Interviewer: The target is 50S ribosomal protein L17 from Bacteria candidate phyla.

Target sequence: MRHRRKGSRLNRKSNQLKALLRNLVTSLVLNDSIITTEAKVKTLIPVFDRLVLKGRKQEKREAIRDVKKVLFGEVAQRKFIEEIVPALEGRTSGFTTRTKIGFRDGDNAPIYKISILTEGVFSNQNPEVKSEKSEKIEA

Starting minibinder: QDEKELKIKTALKAIEIALEAAEEDPDEAKIAFANALIFLLENGNYEGFDKVSAAAKRYKGAGGLFSEAIYFASAYFKDNEELYQEFLRRLSQ

Here is the predicted structure of the unmutated complex.
């Protein structure tokens, strides 16, 4: 029996909403921060946290494969695996911080800025410059 | 260069996705628009900024998109008055 086919119209809507979430995560990775609503923060944070754990896989090909399922574009994927994941090493959770910046005009929903803790941990805005002094490589 | 171009592509894709889903989540377009403009400006990508702004003008409810983007920009650039004023100037073109 195939009475479960009614979901195809809802799948179009669901696919659009999934693409919005992936786009938010991608934007967060590319810009180190993102501005969004409280509802999206609750959805975004778990997705980002899981993605960090997937990016830590010992086999780089597996990590890239998993990251590609979420992040759009090679630039974001490469930045995430090669810069963001290593900068978050040692953390088991709490990879981002959030700051309420206001309320949306229409429905007064809280609006947050979400930042990856690479700026708060070791990145200091210019991780390439800091890395040139080889602080992390001497080990 | 190529990194700058890929950020433009990502921002334009975000707006396209948000505009296509606007009937299902109208406020997501406002958020995507604000994010795209803020980060394009922060990266010095004025061509991308103007393209995204122009595309949004054809969207139903465009006034709400611009008003919301200005609100987010005032909070985001609170410590950078020069970028905030440039945001306002370019958006009003």

Designer: Every structure and binding outcome here is a prediction, with no measurement behind it.

Interviewer: Hypothetically, would I31L make this binder worse at binding the target or better?

Designer: Worse, by prediction. Ile31, in binder helix 2, rests against target Thr36 and Thr37, while leucine only grazes target Ile35 and Thr36. Its different branching may fit less well.

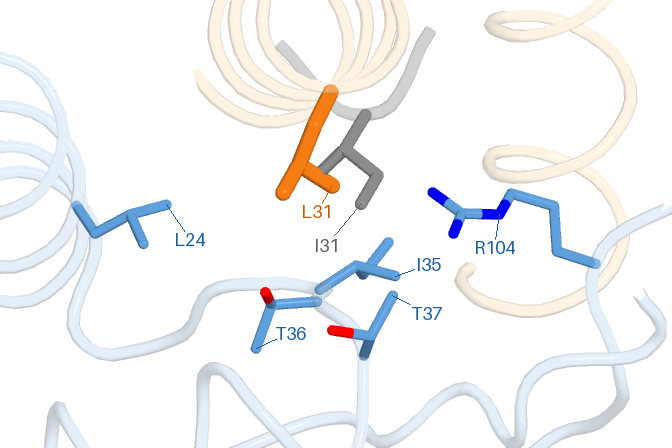
I31L near target Ile35, Thr36 and Thr37, with the old side chain gray, the new one orange and target residues blue. In every panel, a dashed line is a polar contact in that particular model; a bond that most other predictions lack is treated as absent in the text.

Interviewer: Is the N35D variant going to bind the target worse?

Designer: Yes, it's predicted to. This helix 2 position keeps its hydrogen bond to the backbone of target Ile35, but its packing moves to Ile34, and binder Glu28 loses its salt bridge to target Lys40. A charge may be unwelcome beside those isoleucines.

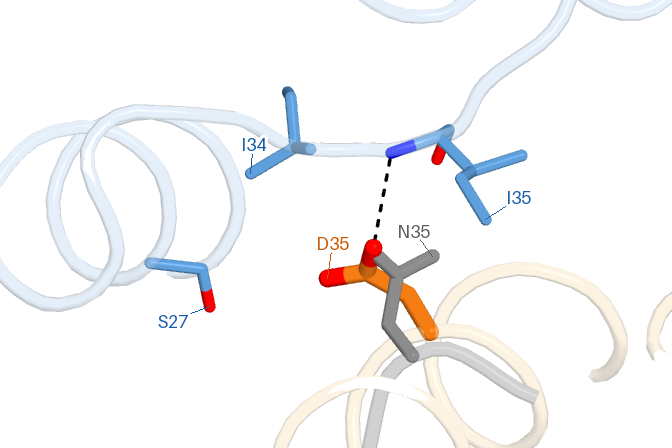
N35D with target Ser27, Ile34 and Ile35.

Interviewer: Before I put A18V on the order sheet, does it hurt binding?

Designer: No, the prediction is essentially neutral. Either side chain at this helix 1 position only brushes target Leu20. We keep alanine.

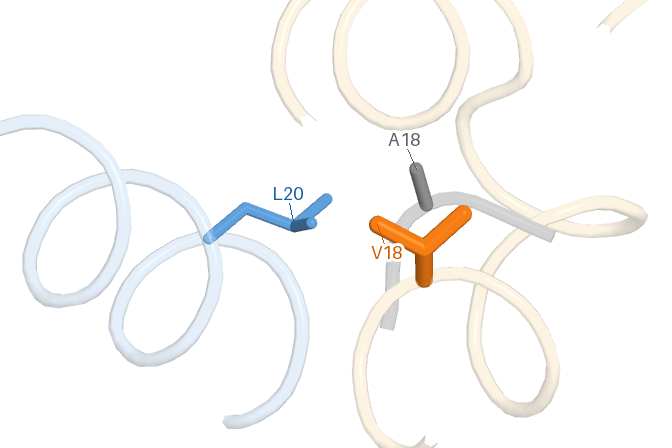
A18V with target Leu20.

Interviewer: Could I31A cost the binder some of its grip?

Designer: No, the modelled grip stays about as before. Alanine gives up the contacts with target Thr36 and Thr37, while binder helix 1 gains some with target Asn23. Isoleucine stays, but it seems dispensable, so leucine's problem may be shape rather than lost contact.

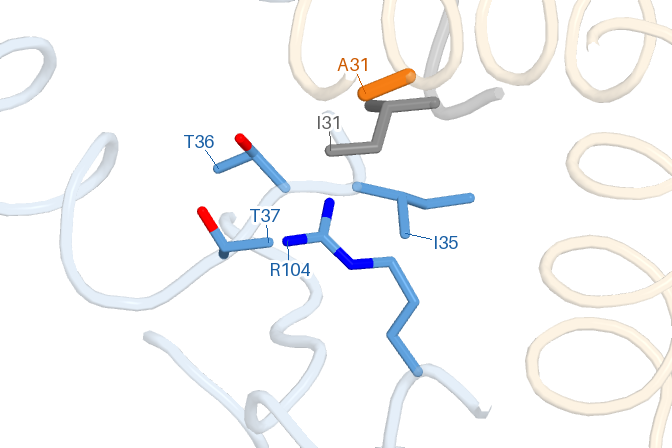
I31A with target Ile35, Thr36, Thr37 and Arg104.

Interviewer: Rate A21G, E28K and F39W together: helps, hurts, or neutral?

Designer: Hurts badly in the prediction, with no reliable binding arrangement emerging. Binder Ala21 in helix 1 had touched target Gln16, and Phe39 in helix 2 lay against target Asn31 and Ile34. Lysine replacing Glu28, also in helix 2, could repel target Lys40, but glycine's flexibility or tryptophan's bulk could matter too.

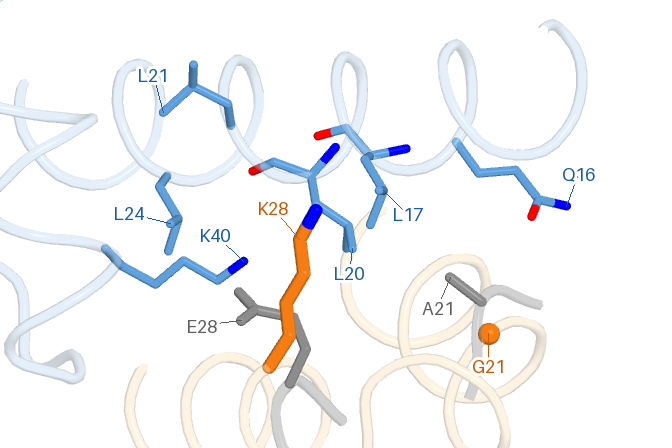
E28K and A21G laid onto the earlier pose, with target Gln16, Leu20 and Lys40.

Interviewer: Would D25E, E28A and I38F make binding worse or better?

Designer: Neither, as computed, so we leave them. Glu25, in the binder's loop after helix 1, switches the salt bridge from target Lys40 to Lys13. Ala28 loses its bridge but still touches target Leu20, and Phe38 in helix 2 meets target Ile35. Gains may offset losses.

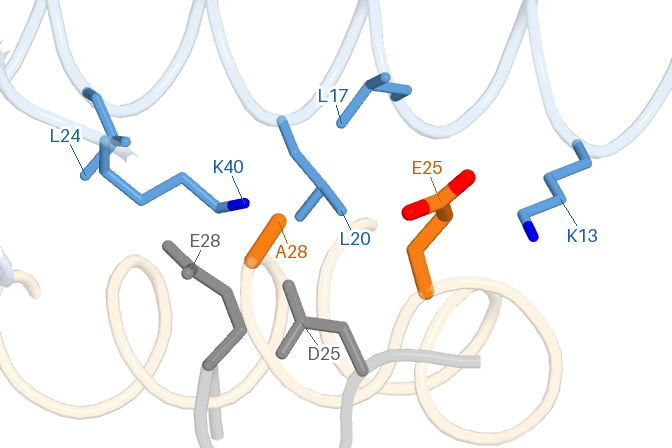
E28A and D25E with target Lys13, Leu17, Leu20 and Lys40.

Interviewer: Is a variant with A14V, E20Q and E24G going to bind worse?

Designer: Yes, that's the prediction. In helix 1, Val14 only skims target Ser27 and Leu30, and Gln20 has no lasting contact. Glycine removes the loop's contact with target Lys13. The binder shifts, and its Ile17 leaves target Ala19 and Leu20, a plausible hydrophobic loss.

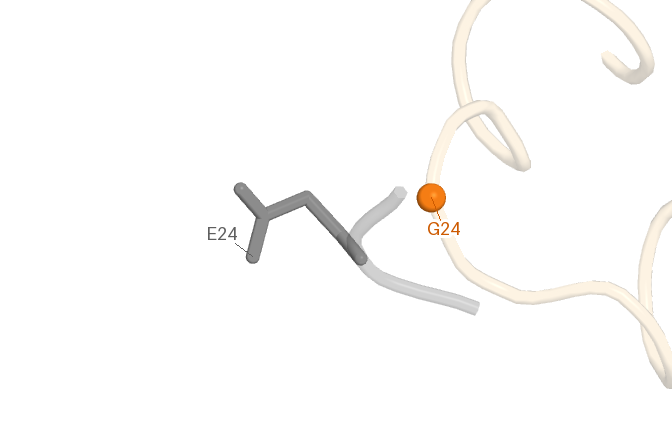
E24G, with the old binder laid onto the new pose and no target residue close enough to draw.

Interviewer: Before I order D27Y, E28R and Y76L, do they hurt?

Designer: Yes, predicted binding suffers greatly, and no dependable pose remains. The helix 2 acids Asp27 and Glu28 had paired with target Arg104 and Lys40, while Tyr76 in helix 4 covered target Ile35 and Lys113. Replacing both acids and adding a positive charge probably suits this basic surface poorly.

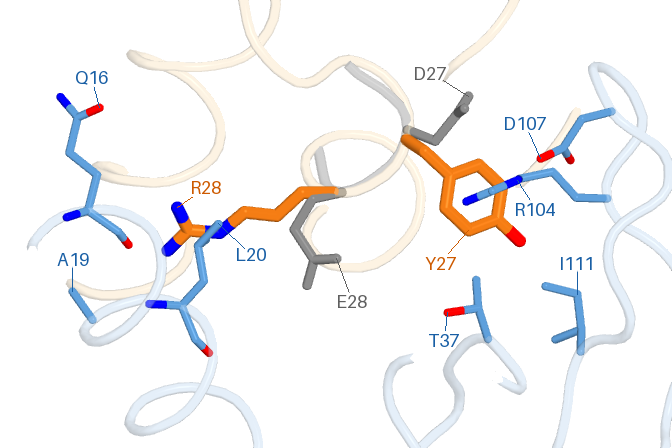
E28R and D27Y laid onto the earlier pose, with target Leu20, Arg104 and Asp107.

Interviewer: Could A18N, D27Y and F39M cost some grip?

Designer: Yes, the modelled grip loosens. Asn18 now meets target Leu20, and Met39 touches target Asn31 and Ile35. Tyr27 lies against target Arg104 but cannot form the salt bridge. That loss may contribute, though no mutation is isolated.

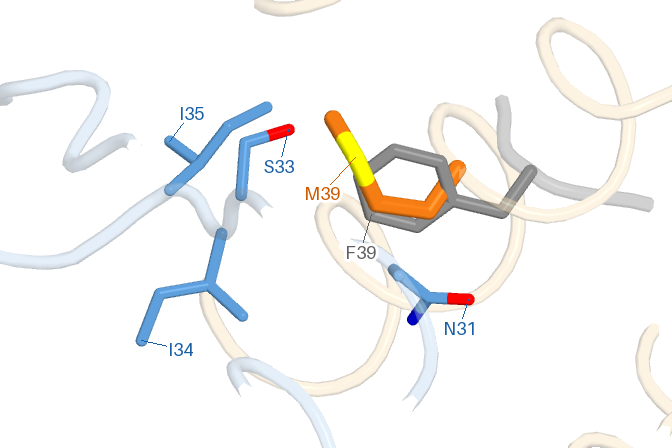
F39M with target Asn31, Ser33, Ile34 and Ile35.

Interviewer: Rate E42K: helps, hurts, or neutral?

Designer: Helps, by prediction, and this becomes the working design. Glu42 in helix 2 had no stable partner, whereas lysine donates a hydrogen bond to the backbone of target Asn31. The binder repositions, bringing helix 1 against target Asn23. Nearby target Asp32 may also prefer a positive neighbor.

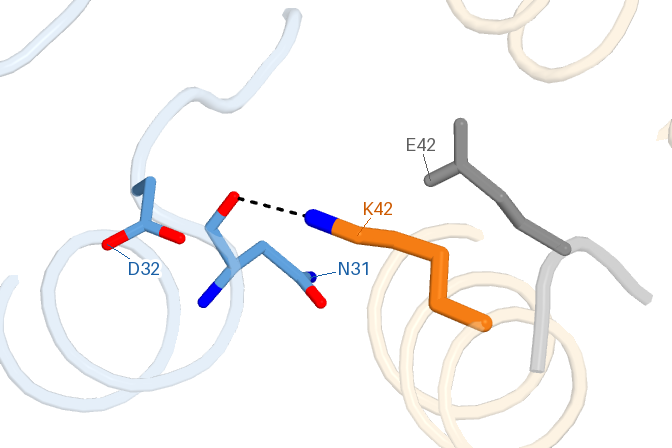
E42K with target Asn31 and Asp32.

Interviewer: Would adding E28R, F39Y and K42Q make binding worse or better?

Designer: Far worse, as predicted, with no trustworthy pose. These helix 2 mutations replace Glu28, paired with target Lys40, Phe39, now against target Leu30, and the new lysine. A positive residue at 28 again accompanies a collapse, which suggests repulsion, though it never appears alone.

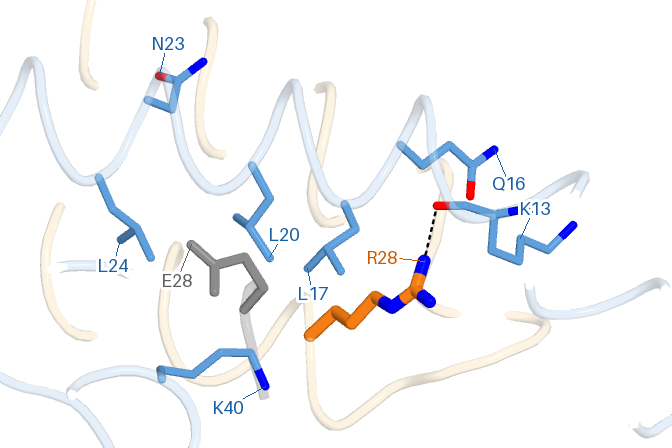
E28R with target Leu20, Leu24 and Lys40.

Interviewer: Is the Q1S, E20Q and E24W variant going to bind worse?

Designer: No, it's predicted to bind better and becomes the working design. Ser1 at the binder's tip makes no lasting contact, and position 20 keeps its backbone hydrogen bond to target Gln16. Trp24 trades a salt bridge with target Lys13 for packing across Arg9, Lys13, Gln16 and Leu17, and hydrogen-bonds to Gln16. Binder Glu23 also pairs with target Arg12. The broad ring is the likeliest contributor, but it isn't isolated.

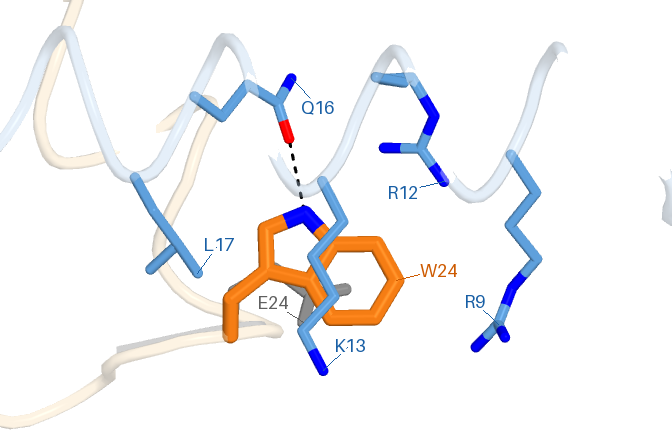
E24W with target Arg9, Arg12, Lys13, Gln16 and Leu17.

Interviewer: Before Y71F goes on the order sheet, does it hurt?

Designer: No, it's computed as essentially neutral. In helix 4, phenylalanine settles against target Ile101 and Ile111, which tyrosine only brushed. The hydroxyl seems unnecessary, but we retain tyrosine.

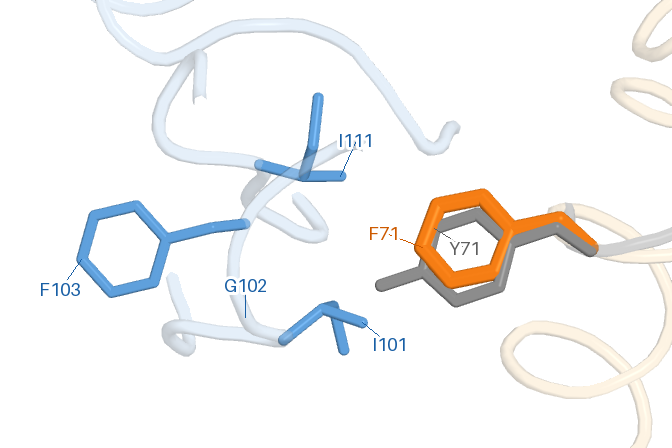
Y71F with target Ile101, Gly102, Phe103 and Ile111.

Interviewer: Could E3L, E23K and D25S cost some grip?

Designer: Yes, the predicted grip weakens. Leu3 in helix 1 loses a faint contact with target Val75. The loop gives up salt bridges from Glu23 to target Arg12 and from Asp25 to target Lys40, and the pose moves. Binder Glu28 regains Lys40, apparently without making up the difference.

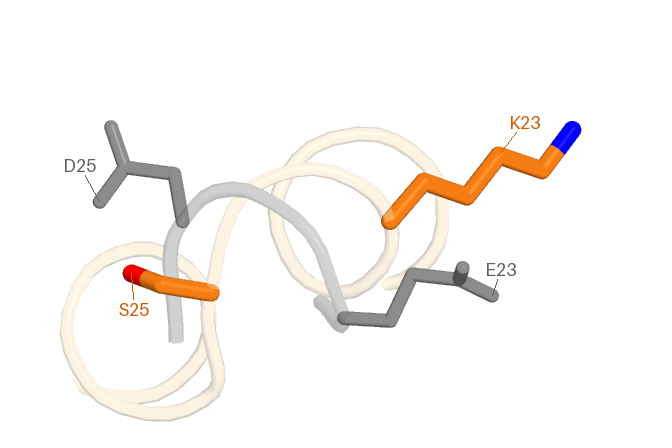
D25S and E23K, with the old binder laid onto the new pose and no target residue close enough to draw.

Interviewer: How do you rate E23N, E28Y and Y76W?

Designer: They hurt predicted binding. Tyr28 reaches more of the target's leucines, and Trp76 adds packing on target Ile34 and Lys113. However, the hydrogen bond from position 76 to the backbone of target Asn31 disappears, as does the salt bridge to target Arg12. Extra bulk seemingly doesn't replace those polar partners.

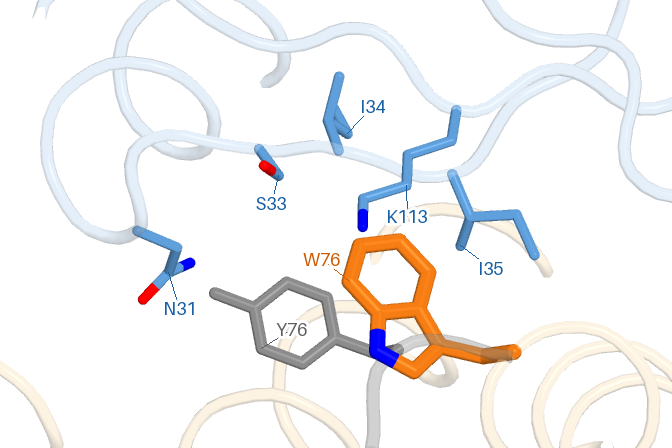
Y76W with target Asn31, Ser33, Ile34, Ile35 and Lys113.

Interviewer: Hypothetically, would E82D make binding worse or better?

Designer: Neither, by prediction. Both acids at this helix 5 position lack any persistent target contact, so we keep glutamate.

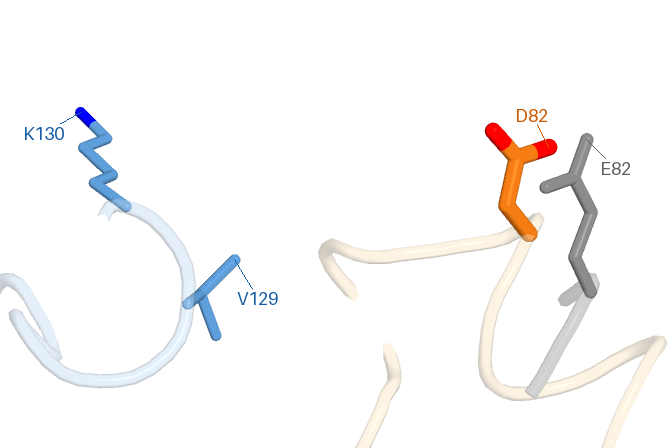
E82D with target Val129 and Lys130.

Interviewer: Is the A21L variant going to bind worse?

Designer: Yes, predicted binding is far worse. Leucine touches target Gln16 and Leu20 just as alanine does, while binder Glu23 loses target Arg12. The contacts don't explain so large a drop, though crowding is possible.

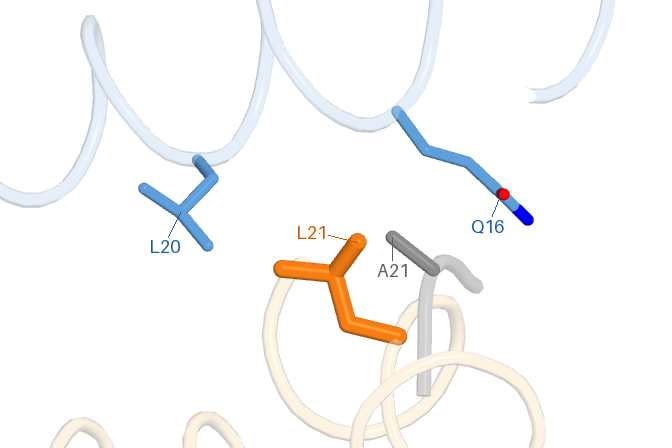
A21L with target Gln16 and Leu20.

Interviewer: Before I order L6E, K13R and I31M, do they hurt?

Designer: No, they're predicted to help, and this becomes the working design. In helix 1, Glu6 keeps target Val75 and adds Leu30. Arg13 hydrogen-bonds to target Asn23 and lies against Phe72, where lysine had no firm contact. Flexible Met31 leaves target Thr36 for Ile35, Arg104 and Ile111. The whole binder shifts, so the credit stays with the combination.

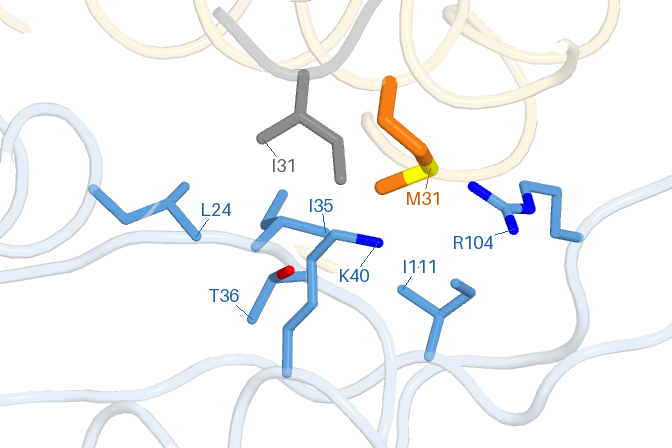
I31M with target Ile35, Thr36, Arg104 and Ile111.

Interviewer: Could I17V, W24D and L65V cost some grip?

Designer: Yes, the computed grip slackens. The shorter Val17 in helix 1 keeps target Ala19 and Leu20 but loses Asn23, and binder Thr10 and Arg13 lose their hydrogen bonds to it. Asp24 only grazes target Lys13, giving up tryptophan's coverage. Position 65 in helix 4 makes no regular contact either way, so the other mutations look likelier causes.

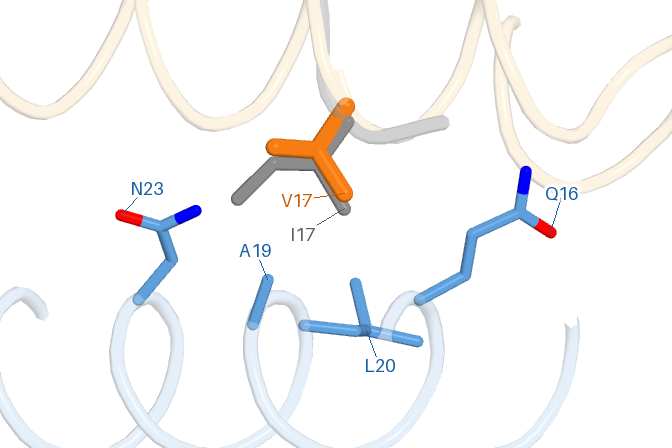
I17V with target Gln16, Ala19, Leu20 and Asn23.

Interviewer: Which candidate is best overall?

Designer: The one carrying Q1S, L6E, K13R, E20Q, E24W, I31M and E42K. It is predicted to bind far better than the start, with a confidently modelled interface.

Final sequence: SDEKEEKIKTALRAIEIALQAAEWDPDEAKMAFANALIFLLKNGNYEGFDKVSAAAKRYKGAGGLFSEAIYFASAYFKDNEELYQEFLRRLSQ

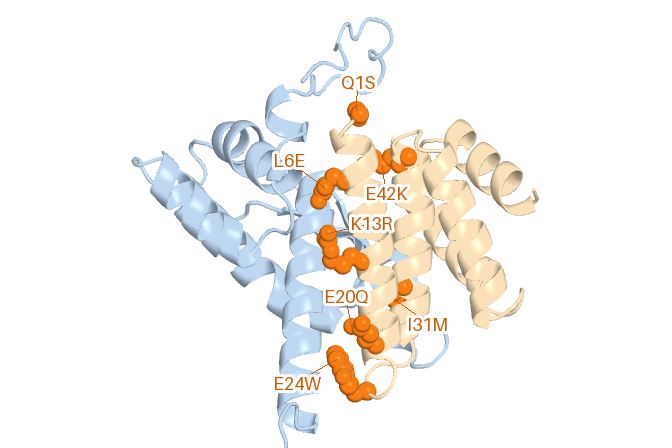
The final complex, with the target pale blue, the binder pale orange and side chains that differ from the start as orange spheres.

Interviewer: What does this target want from a binder?

Designer: The predictions favor acids at binder positions 23, 25, 27 and 28, facing target Arg9, Arg12, Lys40 and Arg104, although some individual salt bridges are expendable. Along the target's helix, they favor Arg13 and Ile17 around target Asn23, a small alanine at 21, and a broad aromatic at 24 over target Lys13 and Gln16.

Around target Ile35, they favor neutral Asn35, with Met31, Phe39 and Tyr76 supplying packing, while binder Phe72 covers target Ile101, Phe103 and Ile111. Lysine is preferred to glutamate at 42, though its hydrogen bond doesn't persist in the final pose.

They disfavor leucine at 21 or 31 and aspartate at 35. On evidence from combined mutations only, they also argue against a positive charge at 28 and against stripping acids from the loop.